Sequence changes in a nanobody against an eL30-family ribosomal protein

The target was a eukaryotic protein containing a ribosomal protein eL8/eL30/eS12/Gadd45 domain. Its modelled site combined the face of a helix near the N terminus with an acidic stretch near the C terminus.

Target sequence: MAPKKNKRTADSINSRLALVMKSGKVTLGYKSTLKSLRTGKAKLVIIAGNTPPLRKSELEYYAMLSKTSVHHFSGNNIELGTACGKLFRCSVMSILDAGDSDILSTNTEN

Starting nanobody (VHH) sequence: EVQLLESGGGEVQPGGSLRLSCAASGFTISSAGVSWYRQAPGKQREWVSVILSNGETMYAESVKGRFTISRDNAKNTLYLQMSSLRAEDTAVYYCAKRLSRGSGGGGRYWGQGTLVTVKP

Structure prediction before any mutation:
């Protein structure tokens, strides 16, 4: 077994999320994320790896309709909550304003 | 017009220290988050540190404990104090300010950059 460790990629998403939490605007939770997709406010949806398949499919459908990018977080809802600096689990979230973070781009946007 | 001008780069030995400056014009340095980024040859530009309008600071894991971001509001200048420098810190360093609200959050004003070379 030779697990491929992409530490730079994992650190990048977590660091980028932390900066969004400090300088930007998010909504946490399934219902509020759906609302942000329906109202066109969501810029990126992040779905934890252990999110139930029906909820994941519904989110992907609404994201496709609104042309909103989806990031499938490699960790579970505990890990996503921790990445957001929270003491609770977070299965789904959306980013409304990236603030000072470059999470919405690959750092090639000027 | 927002302008950012980096300075203070140069050559330094491993374990050495260097202080970078970023003179800002066209906005008040304390009114927005301002950041340091760096780009090593052949690599993507990467975030290093930020100081937010409220004074709170954050650092990339690779530089925590070695770099300190600060600002001087009277001089409208951002600083990056670098210590315990390593070869992997060799890069062009840029300061950056995000575009104003309504930009979608992706764009930034950039300086021209200042080169830091850590000799092996």
């Amino acid at each position: 077994m030779a697990p491929k460790k992409n530490k730079r990629t994992a650190d990048s998403i977590n660091s980028r999320l932390a900066l969004v939490m400090k300088s930007g605007k998010v909504t946490l939770g399934y219902k509020s994320t759906l609302k942000s997709l329906r109202t066109g406010k969501a810029k990126l949806v992040i779905i934890a790896g252990n999110t139930p398949p029906l909820r994941k499919s519904e989110l992907e459908y609404y994201a496709m309709l609104s042309k909103t990018s989806v990031h499938h977080f490699s960790g579970n809802n505990i890990e996503l909550g921790t990445a957001c600096g929270k003491l609770f689990r977070c299965s789904v979230m959306s980013i409304l304003d990236a603030g000072d973070s470059d999470i919405l781009s690959t750092n090639t946007e000027n | 017009e927002v302008q950012l001008l980096e300075s203070g780069g140069g050559e330094v030995q491993p374990g050495g220290s260097l202080r970078l400056s970023c003179a800002a014009s066209g906005f008040t340095i304390s009114s927005a988050g301002v950041s340091w980024y760096r780009q090593a040859p052949g690599k993507q530009r990467e975030w290093v540190s930020v100081i937010l309008s409220n004074g709170e600071t954050m650092y990339a894991e690779s530089v925590k404990g070695r770099f300190t971001i600060s600002r001087d509001n009277a001089k409208n200048t951002l600083y990056l104090q670098m210590s315990s420098l390593r070869a992997e810190d060799t890069a062009v360093y840029y300061c950056a300010k995000r575009l104003s609200r309504g930009s979608g959050g992706g764009g930034r004003y950039w300086g021209q950059g200042t080169l830091v070379t850590v000799k092996p």

Residues were numbered sequentially along each chain, with no antibody numbering scheme. In the starting model, the binder's CDR2 lay against target A18, L19, K22 and D100, while CDR3 met the target segment from D97 to S101. All structures were predicted, and the effect of each change was judged from the computed interface rather than measured. Each mutant was built on, and compared with, the best design so far, called the baseline.

The first mutant carried V50T in CDR2, where the valine rested against target L19. It ranked lower than the starting design, which remained the baseline. The mutant could not be placed reliably on the target. Threonine has nearly the shape of valine, so the likely cost was a polar hydroxyl beside a hydrophobic leucine.

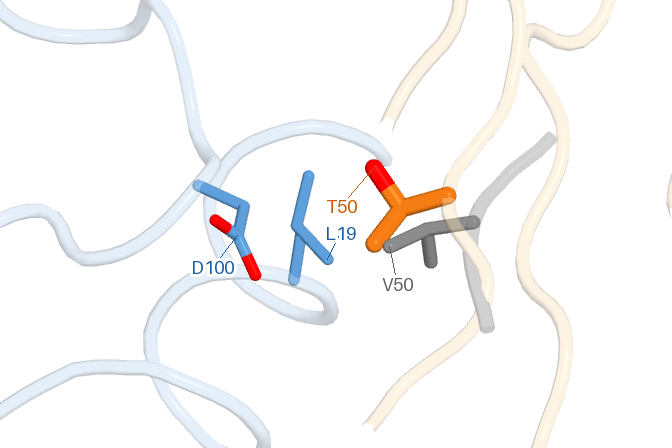
V50T near target L19 and D100, with the old side chain in gray, the new one in orange and target residues in blue. Throughout, dashed lines are the polar contacts of just the one model drawn; only those that persist from model to model count as bonds in the text.

R98G removed a CDR3 side chain that formed a salt bridge with target D97, hydrogen-bonded to the backbone of target G99 and lay against G99 and D100. The calculation strongly disfavored it and gave no dependable pose. Glycine offers neither the charge nor the side-chain donors that appeared to suit this acidic stretch.

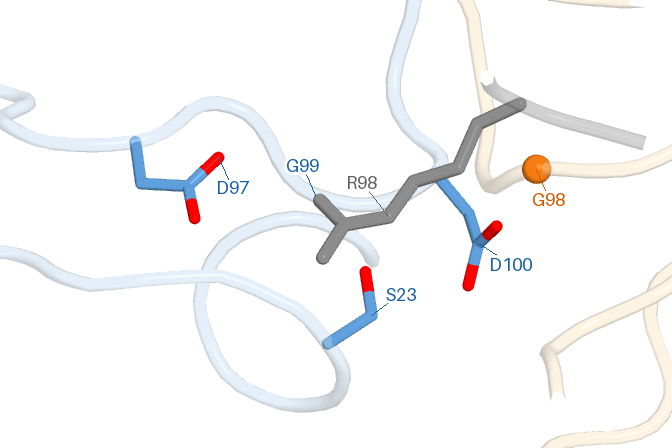
R98G laid onto the earlier design's pose, with target S23, D97, G99 and D100.

The next mutant combined R98H and G106P in CDR3. The arginine engaged target D97, G99 and D100, whereas the glycine only grazed target S105. The pair ranked far lower, and its position on the target was uncertain. Histidine, shorter and mostly neutral, probably could not keep the salt bridge, but proline may also have distorted the loop, and the two effects could not be separated.

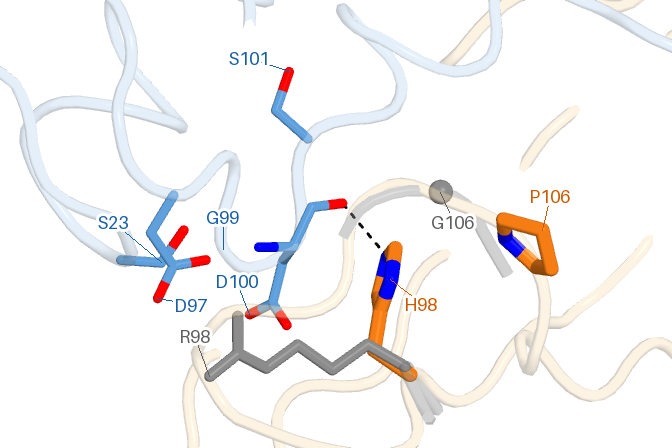
R98H and G106P, with target S23, D97, G99, D100 and S101.

R108Y replaced another CDR3 arginine, this one hydrogen-bonded to the backbone of target D100 and S101. The change was expected to hurt. With no trustworthy pose to inspect, a plausible reading was that tyrosine gave up those bonds without gaining enough in return.

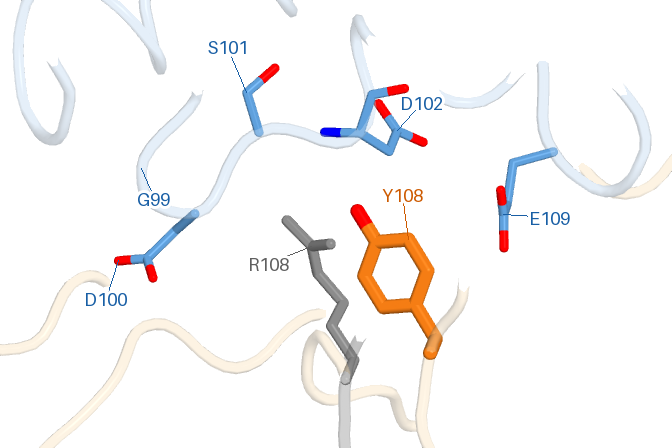
R108Y, with target G99, D100, S101, D102 and E109.

In CDR2, L52N altered a leucine that leaned on target D100. This mutant ranked far below the baseline and had no well-defined binding mode. Asparagine is close to leucine in size but polar, which suggested that nonpolar packing mattered here even though the partner was an aspartate.

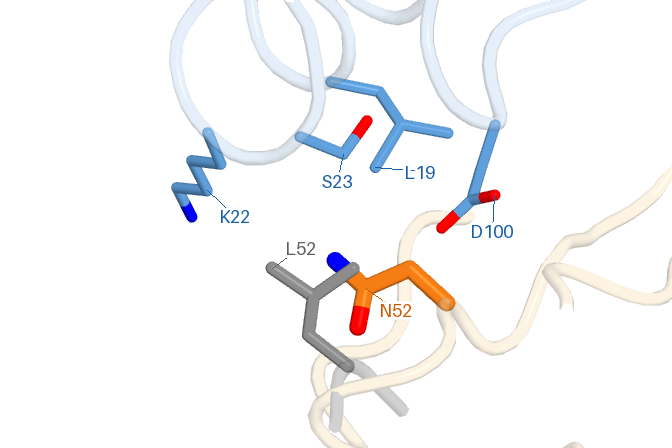
L52N, with target L19, K22, S23 and D100.

L52T put a short, branched side chain in place of the same leucine beside target D100. It was disfavored, so the starting design was still the baseline. The placement was again unreliable. Threonine retains a methyl group but probably lacked the reach and nonpolar surface of leucine.

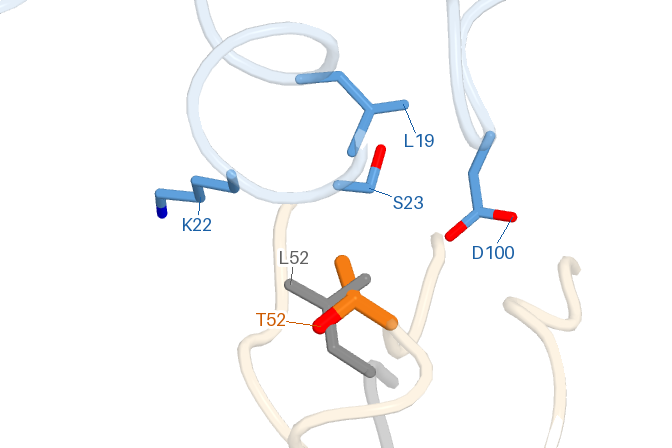
L52T, with target L19, K22, S23 and D100.

R108W exchanged the CDR3 arginine bonded to the backbone of target D100 and S101 for tryptophan. The mutant ranked higher and became the baseline. The indole packed against target S101 and D102, and the pose shifted. Binder K43 no longer sat near the like-charged target R8, and binder R98 stopped packing against target G99. The broad ring and the relief of repulsion may both have contributed. Given the tyrosine result, an aromatic ring alone did not seem sufficient.

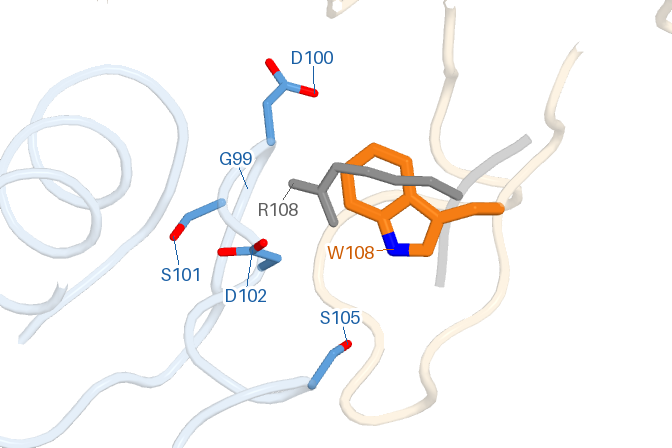
R108W, with target G99, D100, S101, D102 and S105.

S100R placed a long, positive side chain at a CDR3 position where serine had no consistent contact with the target. The calculation favored it, and it joined W108 in the baseline. The arginine had no consistent partner either, so the contacts did not explain the gain. Longer-range attraction to the acidic stretch was one possibility.

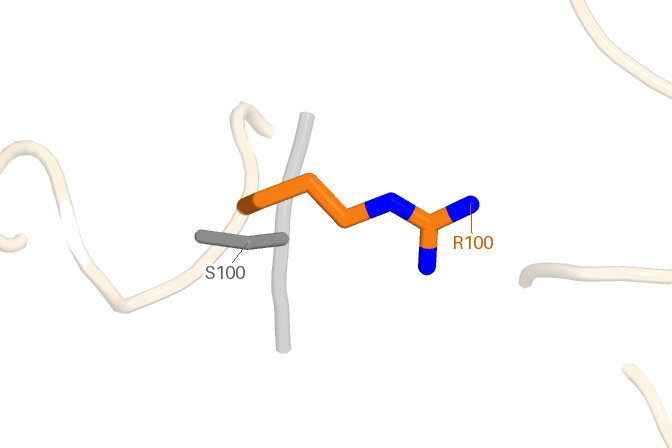
S100R, with no target residue close enough to be drawn.

G33Y in CDR1 came together with L52S in CDR2. Both original residues met target D100, the glycine through a hydrogen bond from its backbone and the leucine through packing. The combination was expected to hurt badly, and no convincing complex emerged. Serine may have lost the leucine's packing, tyrosine may have crowded the target loop, or both.

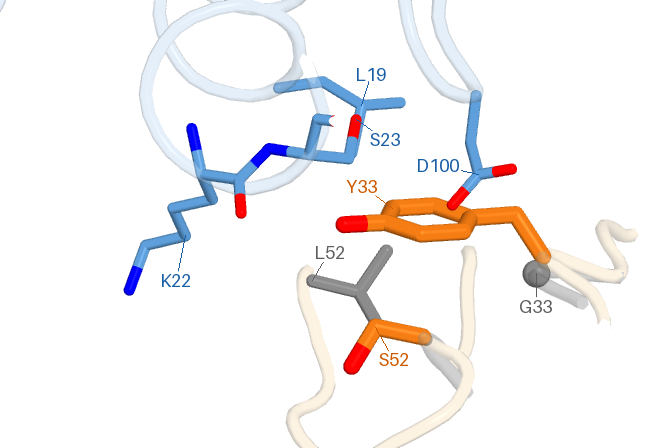
G33Y and L52S laid onto the earlier design's pose, with target L19, K22, S23 and D100.

G106F added a ring to a CDR3 glycine that just brushed target S105. It ranked lower. The phenylalanine made only glancing contact with target S105 and T108, so it probably left hydrophobic surface exposed while costing the loop some flexibility.

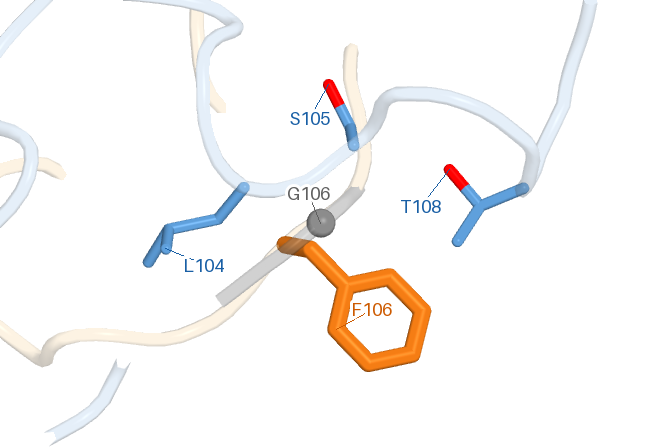
G106F, with target L104, S105 and T108.

W108F reduced the size of the CDR3 ring lying against target S101 and D102. The calculation disfavored it, and tryptophan stayed. Phenylalanine kept the packing on D102 but lost that on S101. Its backbone hydrogen-bonded to the backbone of target E109 and N110, and binder L99 came to rest against N110. These additions at the target's very end apparently did not make up for the indole's wider coverage.

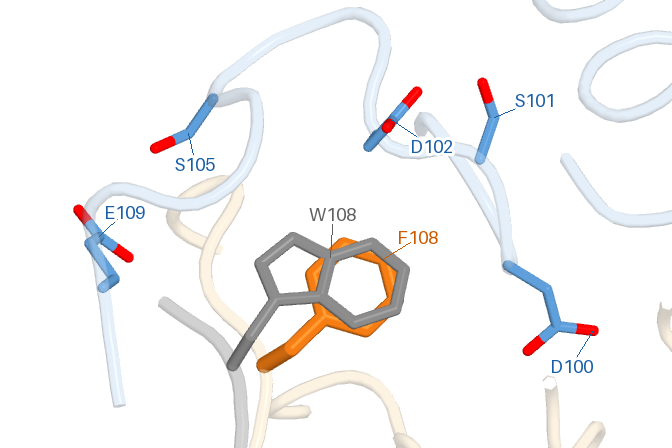
W108F, with target D100, S101, D102, S105 and E109.

M58Q changed the CDR2 methionine that stretched across A18, L19 and K22 of the target helix. The mutant ranked far lower and could not be positioned with confidence. Glutamine has a similar length but ends in a polar amide, so the helix face seemed to need the methionine's hydrophobic character as well as its reach.

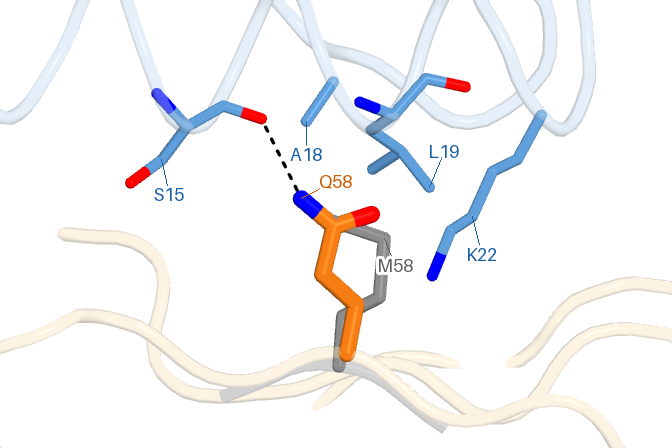
M58Q, with target S15, A18, L19 and K22.

E56S, also in CDR2, replaced the glutamate that formed a salt bridge with target K22. This was expected to hurt, and the baseline was kept. Serine made no lasting contact with the target, presumably because it was too short to reach the lysine and had no charge to attract it.

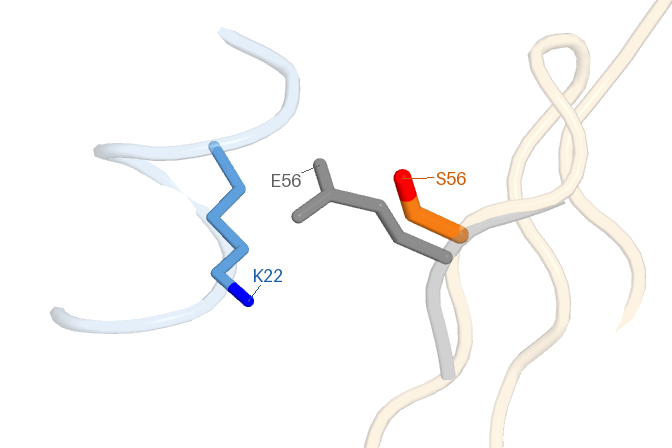
E56S, with target K22.

G102S and S103D changed neighboring CDR3 residues, neither of which had a regular partner on the target. The double mutant ranked higher, and both changes were carried forward. Binder S102 still made no stable contact, but the backbone of binder D103 hydrogen-bonded to target K43, and binder R100 gained a hydrogen bond to the backbone of target S23. The loop may have settled into a better-fitting shape, with the aspartate's charge suiting the nearby lysine. Neither change could be credited alone.

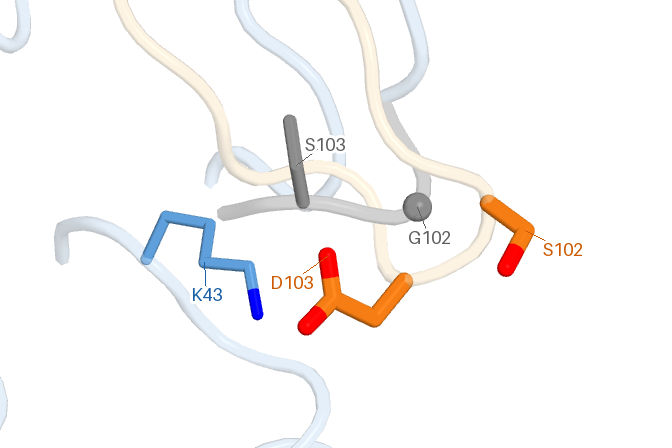
G102S and S103D, with target K43 and the old binder laid onto the new pose.

R100Q was made on this new baseline, in which the CDR3 arginine bonded to the backbone of target S23, formed a salt bridge with target D97 and lay against target G99. It was disfavored by the calculation. Glutamine only skimmed target D97, G99 and D100, although binder W110 gained packing against target T108 and E109. Losing the arginine's charge and reach probably outweighed those contacts with the target's tail.

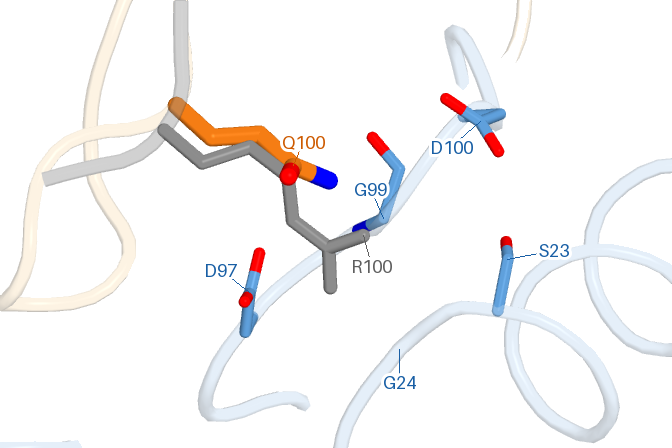
R100Q, with target S23, G24, D97, G99 and D100.

Another mutant paired G33A in CDR1 with R100K in CDR3. The glycine by then touched target D100 only lightly, while the arginine engaged target S23, D97 and G99. The pair ranked far below the baseline, without a credible pose. Lysine keeps the charge but lacks arginine's flat array of hydrogen-bond donors, and alanine adds a methyl where room may have been scarce. Either or both could have been responsible.

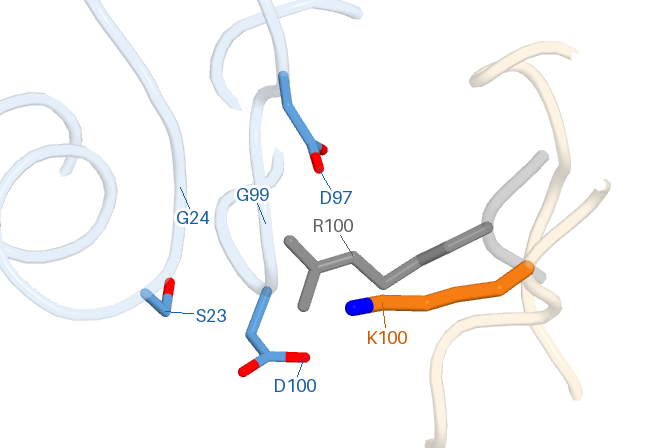
R100K, with target S23, G24, D97, G99 and D100.

R98L put a hydrophobic side chain in place of the CDR3 arginine that paired with target D97 and bonded to the backbone of target G99. The change was strongly disfavored and left the binding mode unresolved. Leucine can make neither polar interaction. Together with the glycine result, this suggested that bulk could not stand in for arginine's charged group, even with binder R100 also reaching D97.

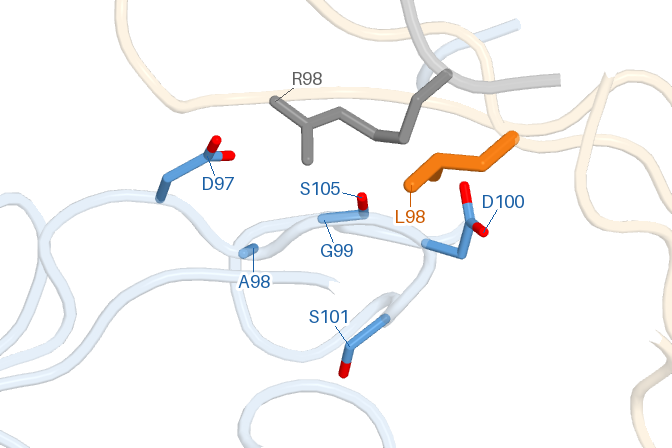
R98L, with target D97, A98, G99, D100, S101 and S105.

L52H introduced an imidazole where the CDR2 leucine pressed against target D100. It ranked far lower and was not kept. No reliable placement was found. Histidine could in principle hydrogen-bond to an aspartate, but like asparagine and threonine it seemed a poor substitute for leucine's aliphatic surface.

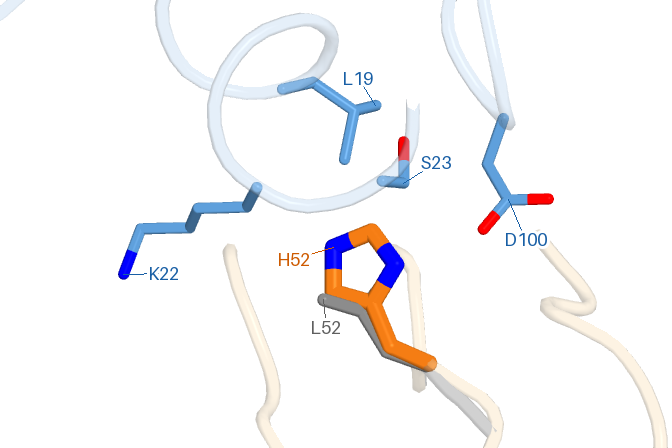
L52H laid onto the earlier design's pose, with target L19, K22, S23 and D100.

The best design overall carried S100R, G102S, S103D and R108W, all in CDR3. It ranked far higher than the starting design, and its predicted interface was moderately confident.

Final sequence: EVQLLESGGGEVQPGGSLRLSCAASGFTISSAGVSWYRQAPGKQREWVSVILSNGETMYAESVKGRFTISRDNAKNTLYLQMSSLRAEDTAVYYCAKRLRRSDGGGGWYWGQGTLVTVKP

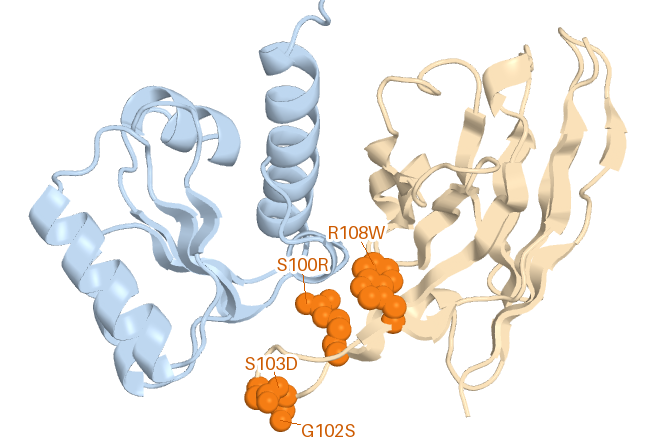
The whole final complex, with the target in pale blue, the binder in pale orange and the side chains that differ from the start as orange spheres.

Against the target helix, the predictions favored hydrophobic packing flanked by a negative charge. Binder V50 met target L19, binder M58 covered target A18, L19 and K22, and binder E56 paired with target K22. Next to this patch, leucine at binder position 52 was preferred against target D100 over every polar residue tried.

Along the acidic stretch, the predictions favored arginines at binder positions 98 and 100, both paired with target D97 and hydrogen-bonded to the target backbone, at G99 and S23 respectively. Tryptophan was preferred at binder position 108, where it lay across target D100, S101 and D102 in the final model. Binder framework residue Y37 also packed against and hydrogen-bonded to target D102, though it was never varied. Binder S102 and D103 were favored as a pair, with the backbone of the latter reaching target K43.

The calculations argued against polar replacements at binder positions 50, 52 and 58, against removing the charge at 56, 98 or 100, against a smaller ring at 108, and against phenylalanine at 106. Replacements of binder G33 appeared only in disfavored double mutants, so the case for keeping that glycine was less certain. New contacts with the target's C-terminal tail did not appear to compensate for losses at the center of the site.